# How a nanobody meets a lysine-rich helical face: mutations at one interface

The surface this nanobody covers is mostly helical and strongly basic: lysines and a histidine surround an exposed phenylalanine, with a greasy loop on one side and a strand edge on the other. It belongs to a Suppressor of fused-like domain-containing protein from Eubacteriales. All structures and binding outcomes here are computed predictions; nothing was measured in the laboratory.

Target sequence: MQQKKYIFQILHKEIKLAPKVLAFADDTNENSIDIYIGEDRPDIGLNTYSTIGLSKFPVDLVCSDGREIRVEYIGMCNSDFSEFPNIVASCAFNIIKDNYICKPGMVAIDAIADYCDELEMKHIYYTIPIFWEKLQGIEYENIIINWLYMVPISDKELEYIEEFGDEKFEELLEEKNVDVFDIYRKSII

Starting nanobody sequence: EVQLVESGGGLVQAGGSLRLSCAASGSISDIIVMGWYRQAPGKQRVVVASILSDGSAFYSNSVKGRFTISRDNAKNTVYLQMNSLKPEDTAVYYCWLYAEDGNQYWGQGTQVTVSS

Modelled complex:
Amino acid sequence: MQQKKYIFQILHKEIKLAPKVLAFADDTNENSIDIYIGEDRPDIGLNTYSTIGLSKFPVDLVCSDGREIRVEYIGMCNSDFSEFPNIVASCAFNIIKDNYICKPGMVAIDAIADYCDELEMKHIYYTIPIFWEKLQGIEYENIIINWLYMVPISDKELEYIEEFGDEKFEELLEEKNVDVFDIYRKSII
Amino acid sequence: EVQLVESGGGLVQAGGSLRLSCAASGSISDIIVMGWYRQAPGKQRVVVASILSDGSAFYSNSVKGRFTISRDNAKNTVYLQMNSLKPEDTAVYYCWLYAEDGNQYWGQGTQVTVSS
Repeated sequence: MQQKKYIFQILHKEIKLAPKVLAFADDTNENSIDIYIGEDRPDIGLNTYSTIGLSKFPVDLVCSDGREIRVEYIGMCNSDFSEFPNIVASCAFNIIKDNYICKPGMVAIDAIADYCDELEMKHIYYTIPIFWEKLQGIEYENIIINWLYMVPISDKELEYIEEFGDEKFEELLEEKNVDVFDIYRKSII
Repeated sequence: EVQLVESGGGLVQAGGSLRLSCAASGSISDIIVMGWYRQAPGKQRVVVASILSDGSAFYSNSVKGRFTISRDNAKNTVYLQMNSLKPEDTAVYYCWLYAEDGNQYWGQGTQVTVSS
């Protein structure tokens, strides 16, 4: 089975509805990435976005049994924020074009700010998609595929991560019951 | 050069049934998913049902239990069996597919009209 088809089937079985796909090309049209959009999923006013086929590109990570680790991106965002699929695609091009090593705890600096500088949310923090347990440890041929969840964060939240680490930041998000799906949210720091 | 050809639309009384077919022709890479969308007058085009190549089917809440999507992978054809039709099902129904090469294709649409 082709890798894109395999990824799409896993993803669509988790999201279950409303498959819309948009293709994004880089500035040179040499590379493209498809973005799965689950409109108004899980709820009206909230969209789910995922890459389809980002895992075709290496992130230079290896698990303990020697298999290569590859990633796909998933995020959720207010449906009225139309730039989010562009942000997802831009983050994907960091891997495709720029050899970005992406794993849980990493941050894409200014990923949001480059598309909308009026929000407190400026960056994308990558974490484990705990709401989507079936999107982890996916075996395909001789690689392991994990989705990374894209969490919008502010400048102050980035500073907190740099000072106290990602584990402390995630504890703080949980303690304050932060709505990480709301890109219009205020910084918690 | 890929063409999607829908058939099976028409006028039917409420409570009746229709079966839509959509055949994909031309040089198509491996098909990932096929589906049906509909557009009622003055409304946005919305998904009705989708089906993966392994036969897994998904339905909007408004049609679940009344409609059945199926596919014939050898013929690159998708079907929509529509039972217990309601006036609210009146719309233009569009066939859609997404292929491994990243291309998407839409049919021209077939009218379904359900009279009360």

Numbering runs sequentially along each chain, not by an antibody scheme. The nanobody's three variable loops are CDR1, CDR2 and CDR3. Each trial changes the current lead, which at first is the starting nanobody.

## Trial 1: D30I/L52Q/Q104K

In CDR1, binder Asp30 forms a salt bridge with target Lys5. In CDR2, Leu52 lies against Phe8, Gln9, His12 and Lys13. In CDR3, the Gln104 side chain hydrogen-bonds to the backbone of Val21 and rests on that residue.

As a result of D30I/L52Q/Q104K, predicted affinity decreases. The current lead stays unchanged.

The binder adopts a different pose. Ile30 has no lasting contact, Gln52 moves to Lys20 and the Val21 backbone, and Lys104 forms a salt bridge with Asp34. One likely factor is that polar glutamine is a poor substitute for leucine beside Phe8, though the mutations cannot be separated.

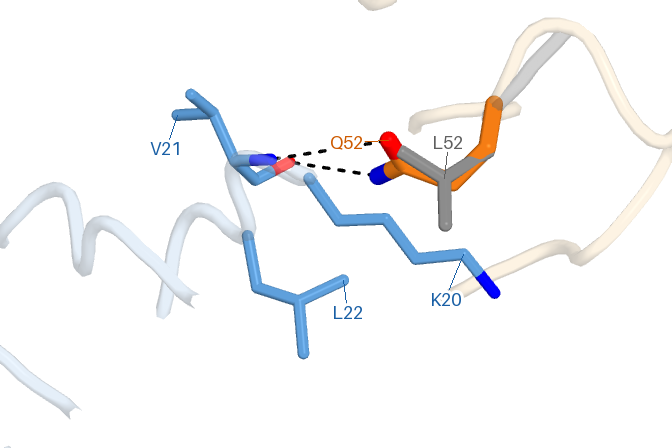
L52Q, with the old binder laid onto the new pose: old side chain gray, new one orange, and target residues Lys20, Val21 and Leu22 blue. In every panel, a dashed line is a polar contact in that particular model; a bond that most other predictions lack is treated as absent in the text.

## Trial 2: I32F/E100D

Ile32 in CDR1 sits against Lys4, Lys5 and Phe8. Glu100 in CDR3 touches Gln2, and its side chain hydrogen-bonds to the backbone of Lys5, while its own backbone bonds to Lys4.

For I32F/E100D, the predicted direction of binding is flat: about the same as before. The current lead is kept, without these mutations.

Phe32 covers the same three residues. Asp100 keeps only a hydrogen bond to Gln2, and nearby Tyr98 loses Ile52. Asp30 now also rests on Lys5, and the Ser50 side chain bonds to the Leu17 backbone. These gains may offset the losses.

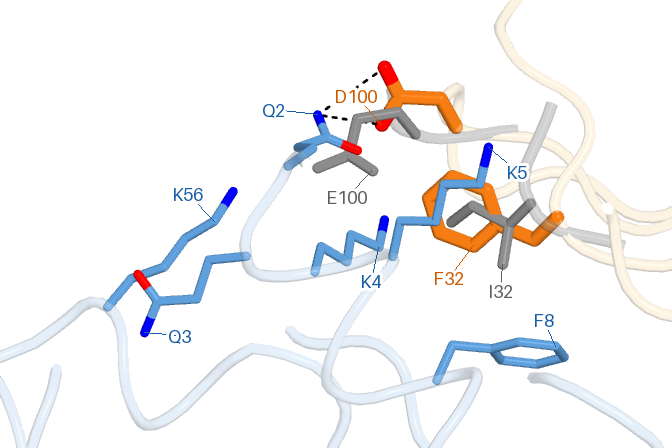
I32F and E100D beside target residues Gln2, Lys4, Lys5 and Phe8.

## Trial 3: E100D/Q104N

This pair shortens two CDR3 side chains. Glu100 bridges Gln2, Lys4 and Lys5; Gln104 holds Val21 through a hydrogen bond and direct packing.

E100D/Q104N probably impairs binding, by this prediction, and the current lead stands.

Asp100 retains only its backbone hydrogen bond to Lys4. Asn104 still bonds to the Val21 backbone but no longer rests on the residue, and Tyr98 again loses Ile52. Shorter side chains plausibly reach less of the target, but the trial cannot say which one matters more.

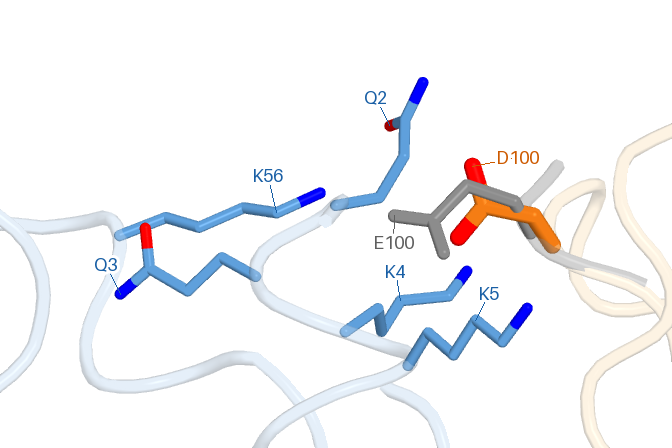
E100D beside target residues Gln2, Lys4 and Lys5.

## Trial 4: I32V/S53R/F58Y

Ile32 covers Lys4, Lys5 and Phe8. In CDR2, Ser53 hydrogen-bonds to Lys5 and Gln9, and Phe58 lies across His12, Lys13 and Lys16.

What I32V/S53R/F58Y is predicted to do to binding is weaken it, by a large margin. None of it is carried forward.

The model does not settle on a trustworthy placement, so the new contacts cannot be read. A reasonable suspect is Arg53, whose positive charge would arrive where Ser53 met Lys5, but the other two mutations may contribute.

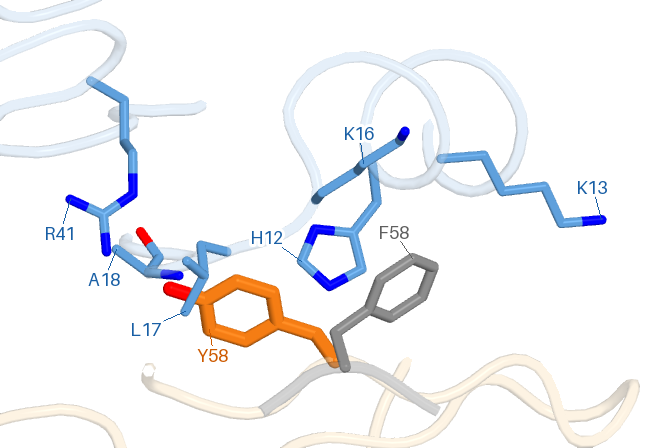
F58Y laid onto the earlier design's pose, near target residues His12, Lys13, Lys16, Leu17 and Ala18.

## Trial 5: D30E/V33A/F58L

Asp30 pairs with Lys5, Val33 in CDR1 touches Phe8, and Phe58 covers His12, Lys13 and Lys16.

In the model, D30E/V33A/F58L renders the binder stickier toward the target. All three mutations enter the current lead.

Glu30 keeps the salt bridge and also lies along Gln2 and Lys5. Ala33 still meets Phe8. Leu58 gives up Lys13 but gains Leu17 and Ala18, while Val47 reaches Pro19 and Trp96 reaches Val21. There are costs: Leu52 leaves Lys13, and Ser53 loses both hydrogen bonds. Leucine's aliphatic side chain probably suits the greasy loop, though the gain belongs to the trio.

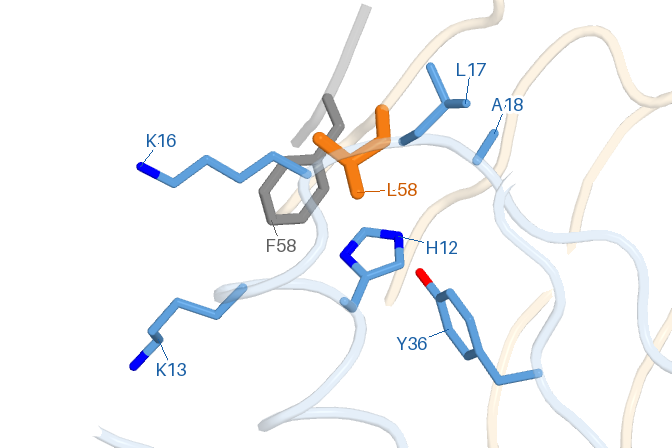
F58L beside target residues His12, Lys16, Leu17 and Ala18.

## Trial 6: L52T/Q104V

In the current lead, Leu52 touches Phe8, Gln9 and His12, and Gln104 both bonds to and rests on Val21.

As a result of L52T/Q104V, affinity is expected to decrease. The current lead does not change.

Thr52 still meets the same three residues, and Val104 still lies against Val21, but without the hydrogen bond. Ser53 gains a bond to Lys5, while the Glu100 side chain loses its bond to the Lys4 backbone. A likely reason is that valine's side chain cannot hydrogen-bond; the smaller Thr52 may also matter.

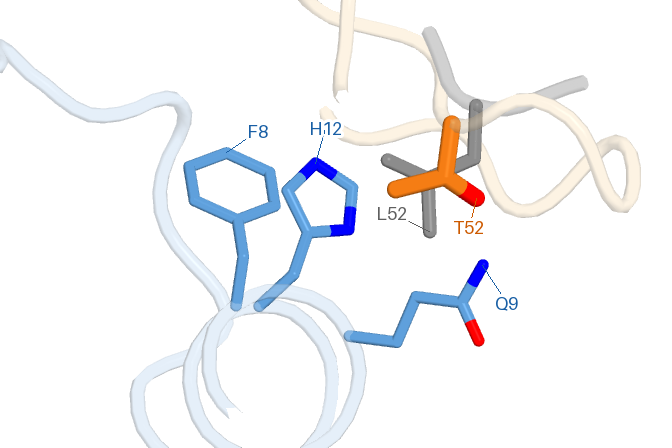
L52T beside target residues Phe8, Gln9 and His12.

## Trial 7: S53D/A57G

Both positions are in CDR2, and both are only lightly engaged in the current lead: Ser53 grazes Lys5, and Ala57 grazes His12.

For S53D/A57G, the predicted direction of binding is upward. Both mutations join the current lead.

Asp53 forms a salt bridge with Lys5 and a hydrogen bond to Gln9. Gly57 keeps its faint contact with His12. Nearby, the Ile31 backbone bonds to Lys5, and Asp54 forms a salt bridge with Lys13. A negative charge facing lysine is the most visible likely cause, although A57G was not tested separately.

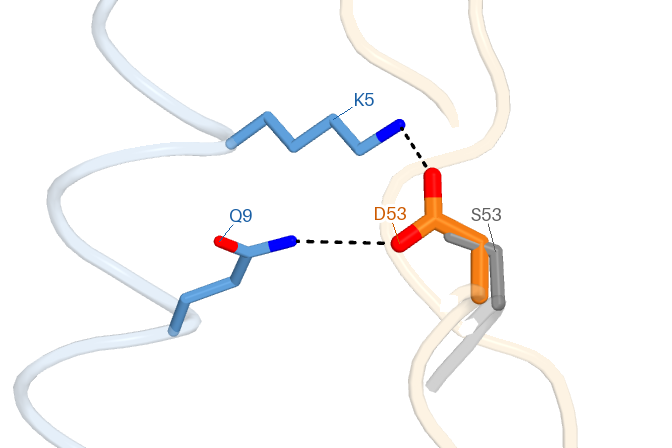
S53D beside target residues Lys5 and Gln9.

## Trial 8: I32Y/E100P/G102D

Ile32 sits on Lys4, Lys5 and Phe8. Glu100 touches Gln2 and Lys4, with side-chain hydrogen bonds to the backbones of Lys4 and Lys5. Gly102, also in CDR3, only skims Lys4 and Asp34.

I32Y/E100P/G102D probably impairs binding, and the predicted drop is large. The current lead remains in place.

The pose shifts. Tyr32 keeps Lys5 and Phe8 and makes a backbone hydrogen bond to Gln9, but Pro100 loses all steady contact. Asp102 skims Val21 and Leu22. Elsewhere, Tyr37 loses its bond to the Pro19 backbone, and Leu52 loses Phe8. Proline has no acidic group to replace glutamate's hydrogen bonds, which may explain part of the loss.

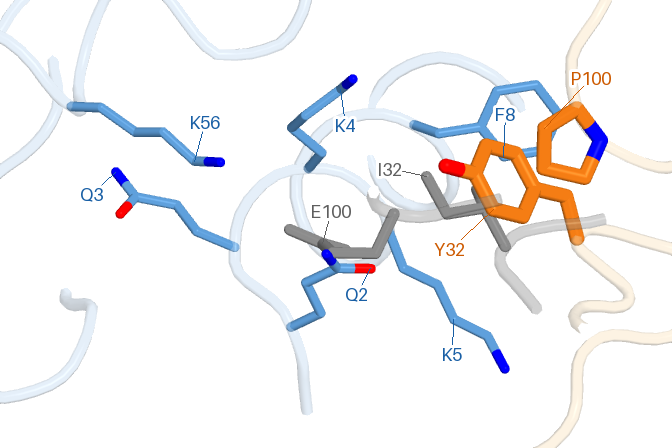
I32Y and E100P beside target residues Gln2, Lys4, Lys5 and Phe8.

## Trial 9: S50T/I51L/L58I

All three residues are in CDR2. Ser50 hydrogen-bonds to His12, Ile51 brushes it, and Leu58 covers His12, Lys16, Leu17 and Ala18.

What S50T/I51L/L58I is predicted to do to binding is weaken it severely. The current lead is retained.

Thr50 keeps the His12 bond and adds Pro19, but Leu51 loses its light contact. Ile58 holds His12 and Lys16 while losing Leu17 and Ala18. In CDR3, the Glu100 side chain loses its bonds to the Lys4 and Lys5 backbones. Isoleucine's different branching may fit the greasy loop less well, but these contacts do not fully explain so large a drop.

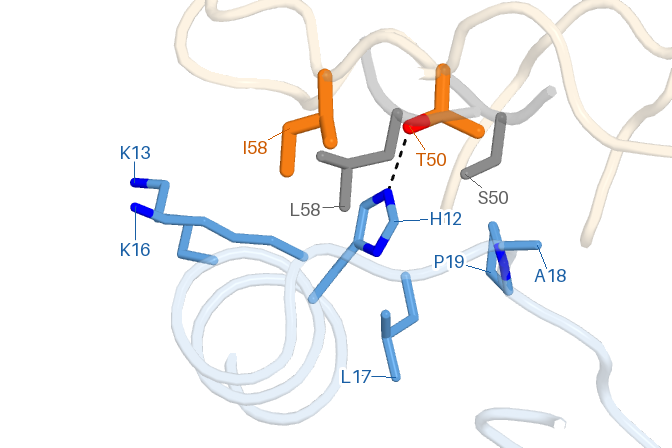
S50T and L58I beside target residues His12, Lys16, Leu17, Ala18 and Pro19.

## Trial 10: E30Y/S56G/D101Q

Glu30 pairs with Lys5 and lies along Gln2. Ser56 in CDR2 lightly touches His12 and Lys13, and Asp101 in CDR3 just reaches Lys4.

In the model, E30Y/S56G/D101Q renders the binder less sticky toward the target. The mutations are set aside.

Tyr30 keeps Gln2 but not Lys5, Gly56 keeps only a trace of His12, and Gln101 has no steady partner. Ile31 also loses its backbone bond to Lys5, while Glu100 gains one to the Gln3 backbone. Removing two acidic side chains near lysines may contribute, but the trial does not isolate either.

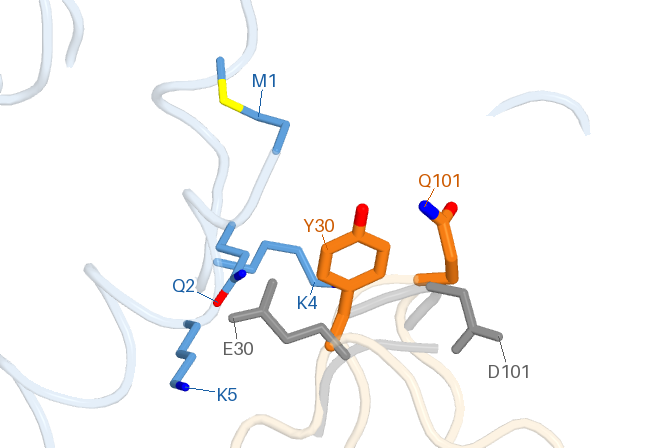
E30Y and D101Q beside target residues Gln2, Lys4 and Lys5.

## Trial 11: E30S/S50I/Y59F

Glu30 holds Lys5 and touches Gln2, Ser50 bonds to His12, and Tyr59 in CDR2 lightly meets Leu17 and Ala18.

As a result of E30S/S50I/Y59F, modelled affinity decreases. The current lead carries on without them.

Ser30 only grazes Lys5. Ile50 spreads over Phe8, His12, Ala18 and Pro19 but loses the hydrogen bond, and Phe59 changes little. Ser56 gains a bond to His12; however, Asp54 loses its salt bridge with Lys13, and Glu100 loses its contacts with Lys4. The added greasy contact probably does not repay the lost polar and charged ones.

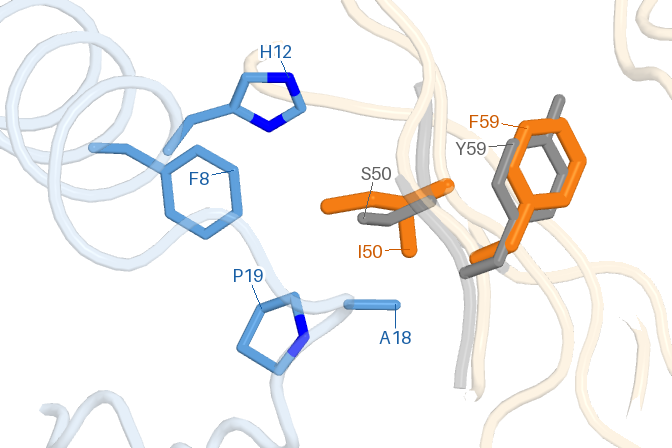
S50I and Y59F beside target residues Phe8, His12, Ala18 and Pro19.

## Trial 12: S50L/L52Q

These CDR2 neighbors do different jobs: Ser50 hydrogen-bonds to His12, while Leu52 lies against Phe8, Gln9 and His12.

For S50L/L52Q, the predicted direction of binding is steeply downward. Neither mutation is adopted.

No reliable placement emerges, so there are no new contacts to interpret. The pair puts a bulky greasy residue where a small polar one sat, and a polar one where leucine met Phe8. That mismatch is a plausible cause, but it remains a guess.

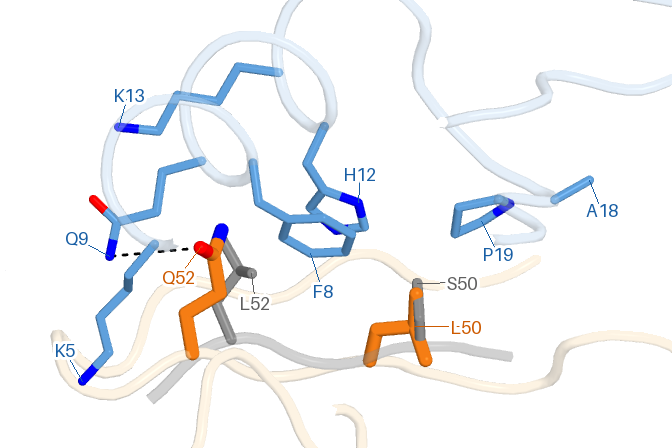
S50L and L52Q near target residues Phe8, Gln9, His12, Ala18 and Pro19.

## Trial 13: E30T/S56N/Y59N

Glu30 has its salt bridge with Lys5 and touches Gln2. Ser56 skims His12 and Lys13, and Tyr59 skims Leu17 and Ala18.

E30T/S56N/Y59N probably improves binding, according to the prediction. The three mutations become part of the current lead.

Thr30 keeps Gln2 but gives up Lys5. Asn56 hydrogen-bonds to His12 and rests on Lys13, while Asn59 forms a backbone-to-backbone hydrogen bond with Ala18. Ser50 also reaches Ala18, Leu52 reaches Lys13, and the Asn61 side chain bonds to the Glu39 backbone. The new polar contacts in and around CDR2 may outweigh the lost salt bridge.

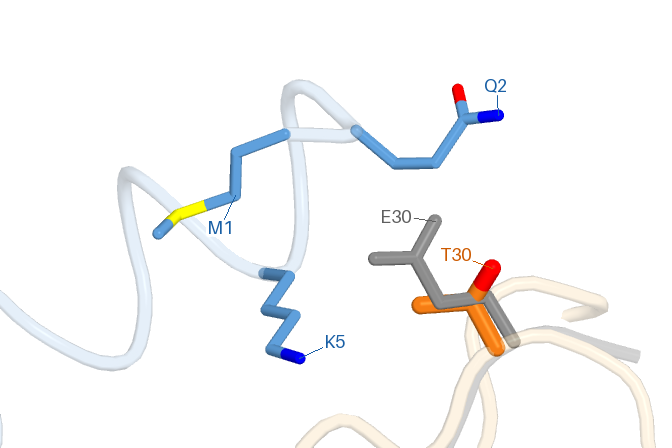
E30T beside target residues Gln2 and Lys5.

## Trial 14: I51L/D54T

Ile51 only brushes His12, whereas Asp54, also in CDR2, forms a salt bridge with Lys13.

What I51L/D54T is predicted to do to binding is weaken it. The current lead stays as it is.

Leu51 keeps the same faint contact. Thr54 merely grazes Gln9, Leu52 withdraws from Lys13, and Asn56 loses both His12 and Lys13. Threonine carries no charge to pair with Lys13, which is the likeliest reason for the decline.

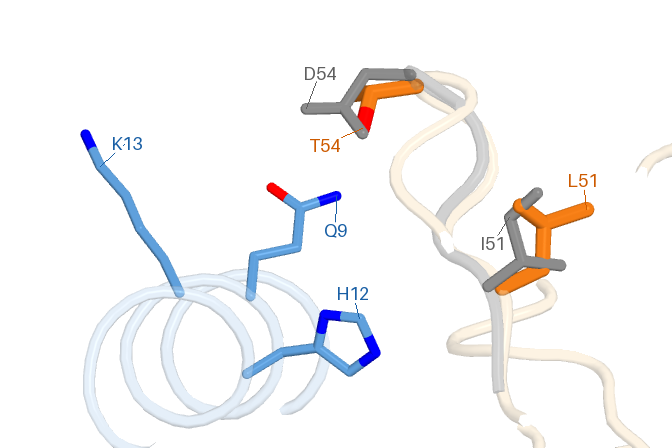
I51L and D54T beside target residues Gln9, His12 and Lys13.

## Trial 15: I31V/D53F/Y98F

The Ile31 backbone bonds to Lys5. Asp53 pairs with Lys5 and bonds to Gln9. Tyr98 in CDR3 lies among Phe8, Val21, Asp34 and Ile52, with a hydrogen bond to Asp34.

In the model, I31V/D53F/Y98F renders the binder far less sticky toward the target. The mutations are dropped.

Val31 and Phe53 each only graze Lys5. Phe98 stays against the same four residues but has no hydrogen bond to Asp34, and Asn56 loses His12 and Lys13. Phenylalanine can supply neither aspartate's charge nor tyrosine's hydroxyl, so lost polar pairing is a likely contributor.

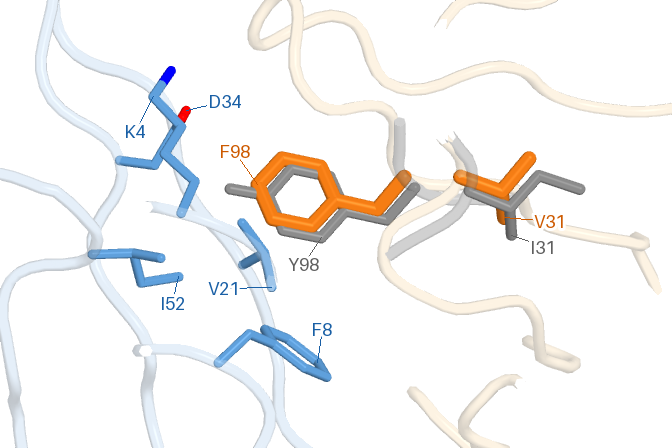
I31V and Y98F near target residues Lys4, Phe8, Val21, Asp34 and Ile52.

## Trial 16: I32E/D54Y/E100N

Ile32 covers Lys4, Lys5 and Phe8, Asp54 pairs with Lys13, and Glu100 holds Gln2, Lys4 and Lys5 through packing and hydrogen bonds.

As a result of I32E/D54Y/E100N, predicted affinity decreases sharply. The current lead is untouched.

The model gives no dependable placement, so the contacts cannot show what failed. Losing the negative charge opposite Lys13 is one plausible factor, but all three positions were engaged and none is isolated.

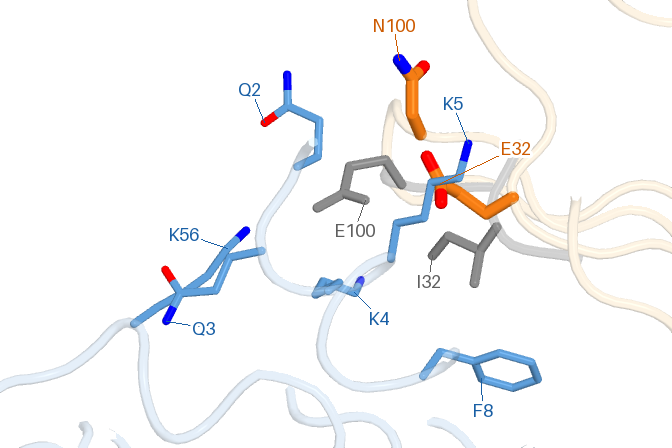
I32E and E100N laid onto the earlier design's pose, near target residues Gln2, Lys4, Lys5 and Phe8.

## Trial 17: Y98G/G102A/Q104E

Tyr98 contacts Phe8, Val21, Asp34 and Ile52, Gly102 skims Lys4 and Asp34, and Gln104 bonds to and rests on Val21.

For Y98G/G102A/Q104E, the predicted direction of binding is strongly downward. The current lead is not altered.

Again, no placement is reliable enough to interpret. Glycine has no side chain with which to replace tyrosine's broad contact, a likely part of the problem, though the other mutations may add to it.

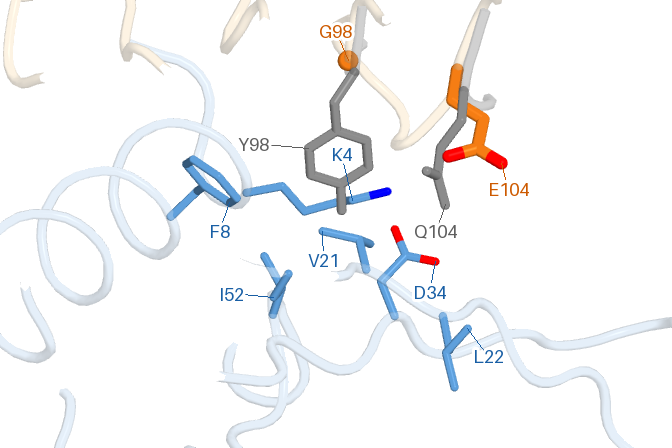
Y98G and Q104E laid onto the earlier design's pose, near target residues Phe8, Val21, Asp34 and Ile52.

## The final design

The overall best is the lead from trial 13. Relative to the start, it carries D30T/V33A/S53D/S56N/A57G/F58L/Y59N, and its predicted binding is far better.

Final nanobody sequence: EVQLVESGGGLVQAGGSLRLSCAASGSISTIIAMGWYRQAPGKQRVVVASILDDGNGLNSNSVKGRFTISRDNAKNTVYLQMNSLKPEDTAVYYCWLYAEDGNQYWGQGTQVTVSS

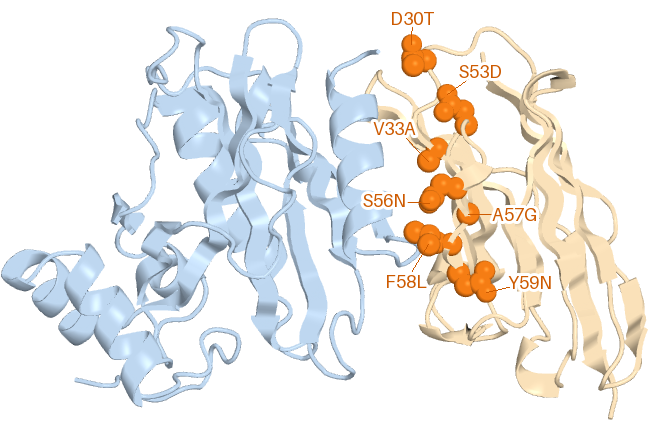
The whole final complex, with the target pale blue, the binder pale orange, and side chains that differ from the start shown as orange spheres.

## What this target wants from a binder

The predictions favor acidic side chains in CDR2 facing the lysines: Asp53 for Lys5 and Asp54 for Lys13. Arginine or phenylalanine at 53, and threonine or tyrosine at 54, appear only in trials that lose ground.

Around Phe8, they favor a greasy residue at 52, where leucine outlasts glutamine and threonine. Ile32 also serves well; phenylalanine there came out level, while valine, tyrosine and glutamate appeared in losing combinations. Ala33 is compatible with a strong interface, but its own effect is unknown.

Near His12 and the greasy loop, the favored set is small, polar Ser50, Asn56, Leu58 and Asn59. More bulk at 50 never helped, even when it added contact.

In CDR3, the predictions favor keeping Tyr98, for both its aromatic ring and its bond to Asp34, and Gln104, for its hold on Val21. Glu100 is the safest choice at its position: aspartate gave one level result and one loss, and proline and asparagine came with large losses.

Position 30 is less settled. Glutamate and threonine both appear in improvements, while isoleucine, tyrosine and serine appear in losses, so a salt bridge there seems useful but not essential.

What to avoid, then, is positive charge beside Lys5, loss of the acids facing the lysines, and polar replacements for Leu52. Most of these mutations were tested in groups, so each lesson is a lead to test singly, not a settled rule.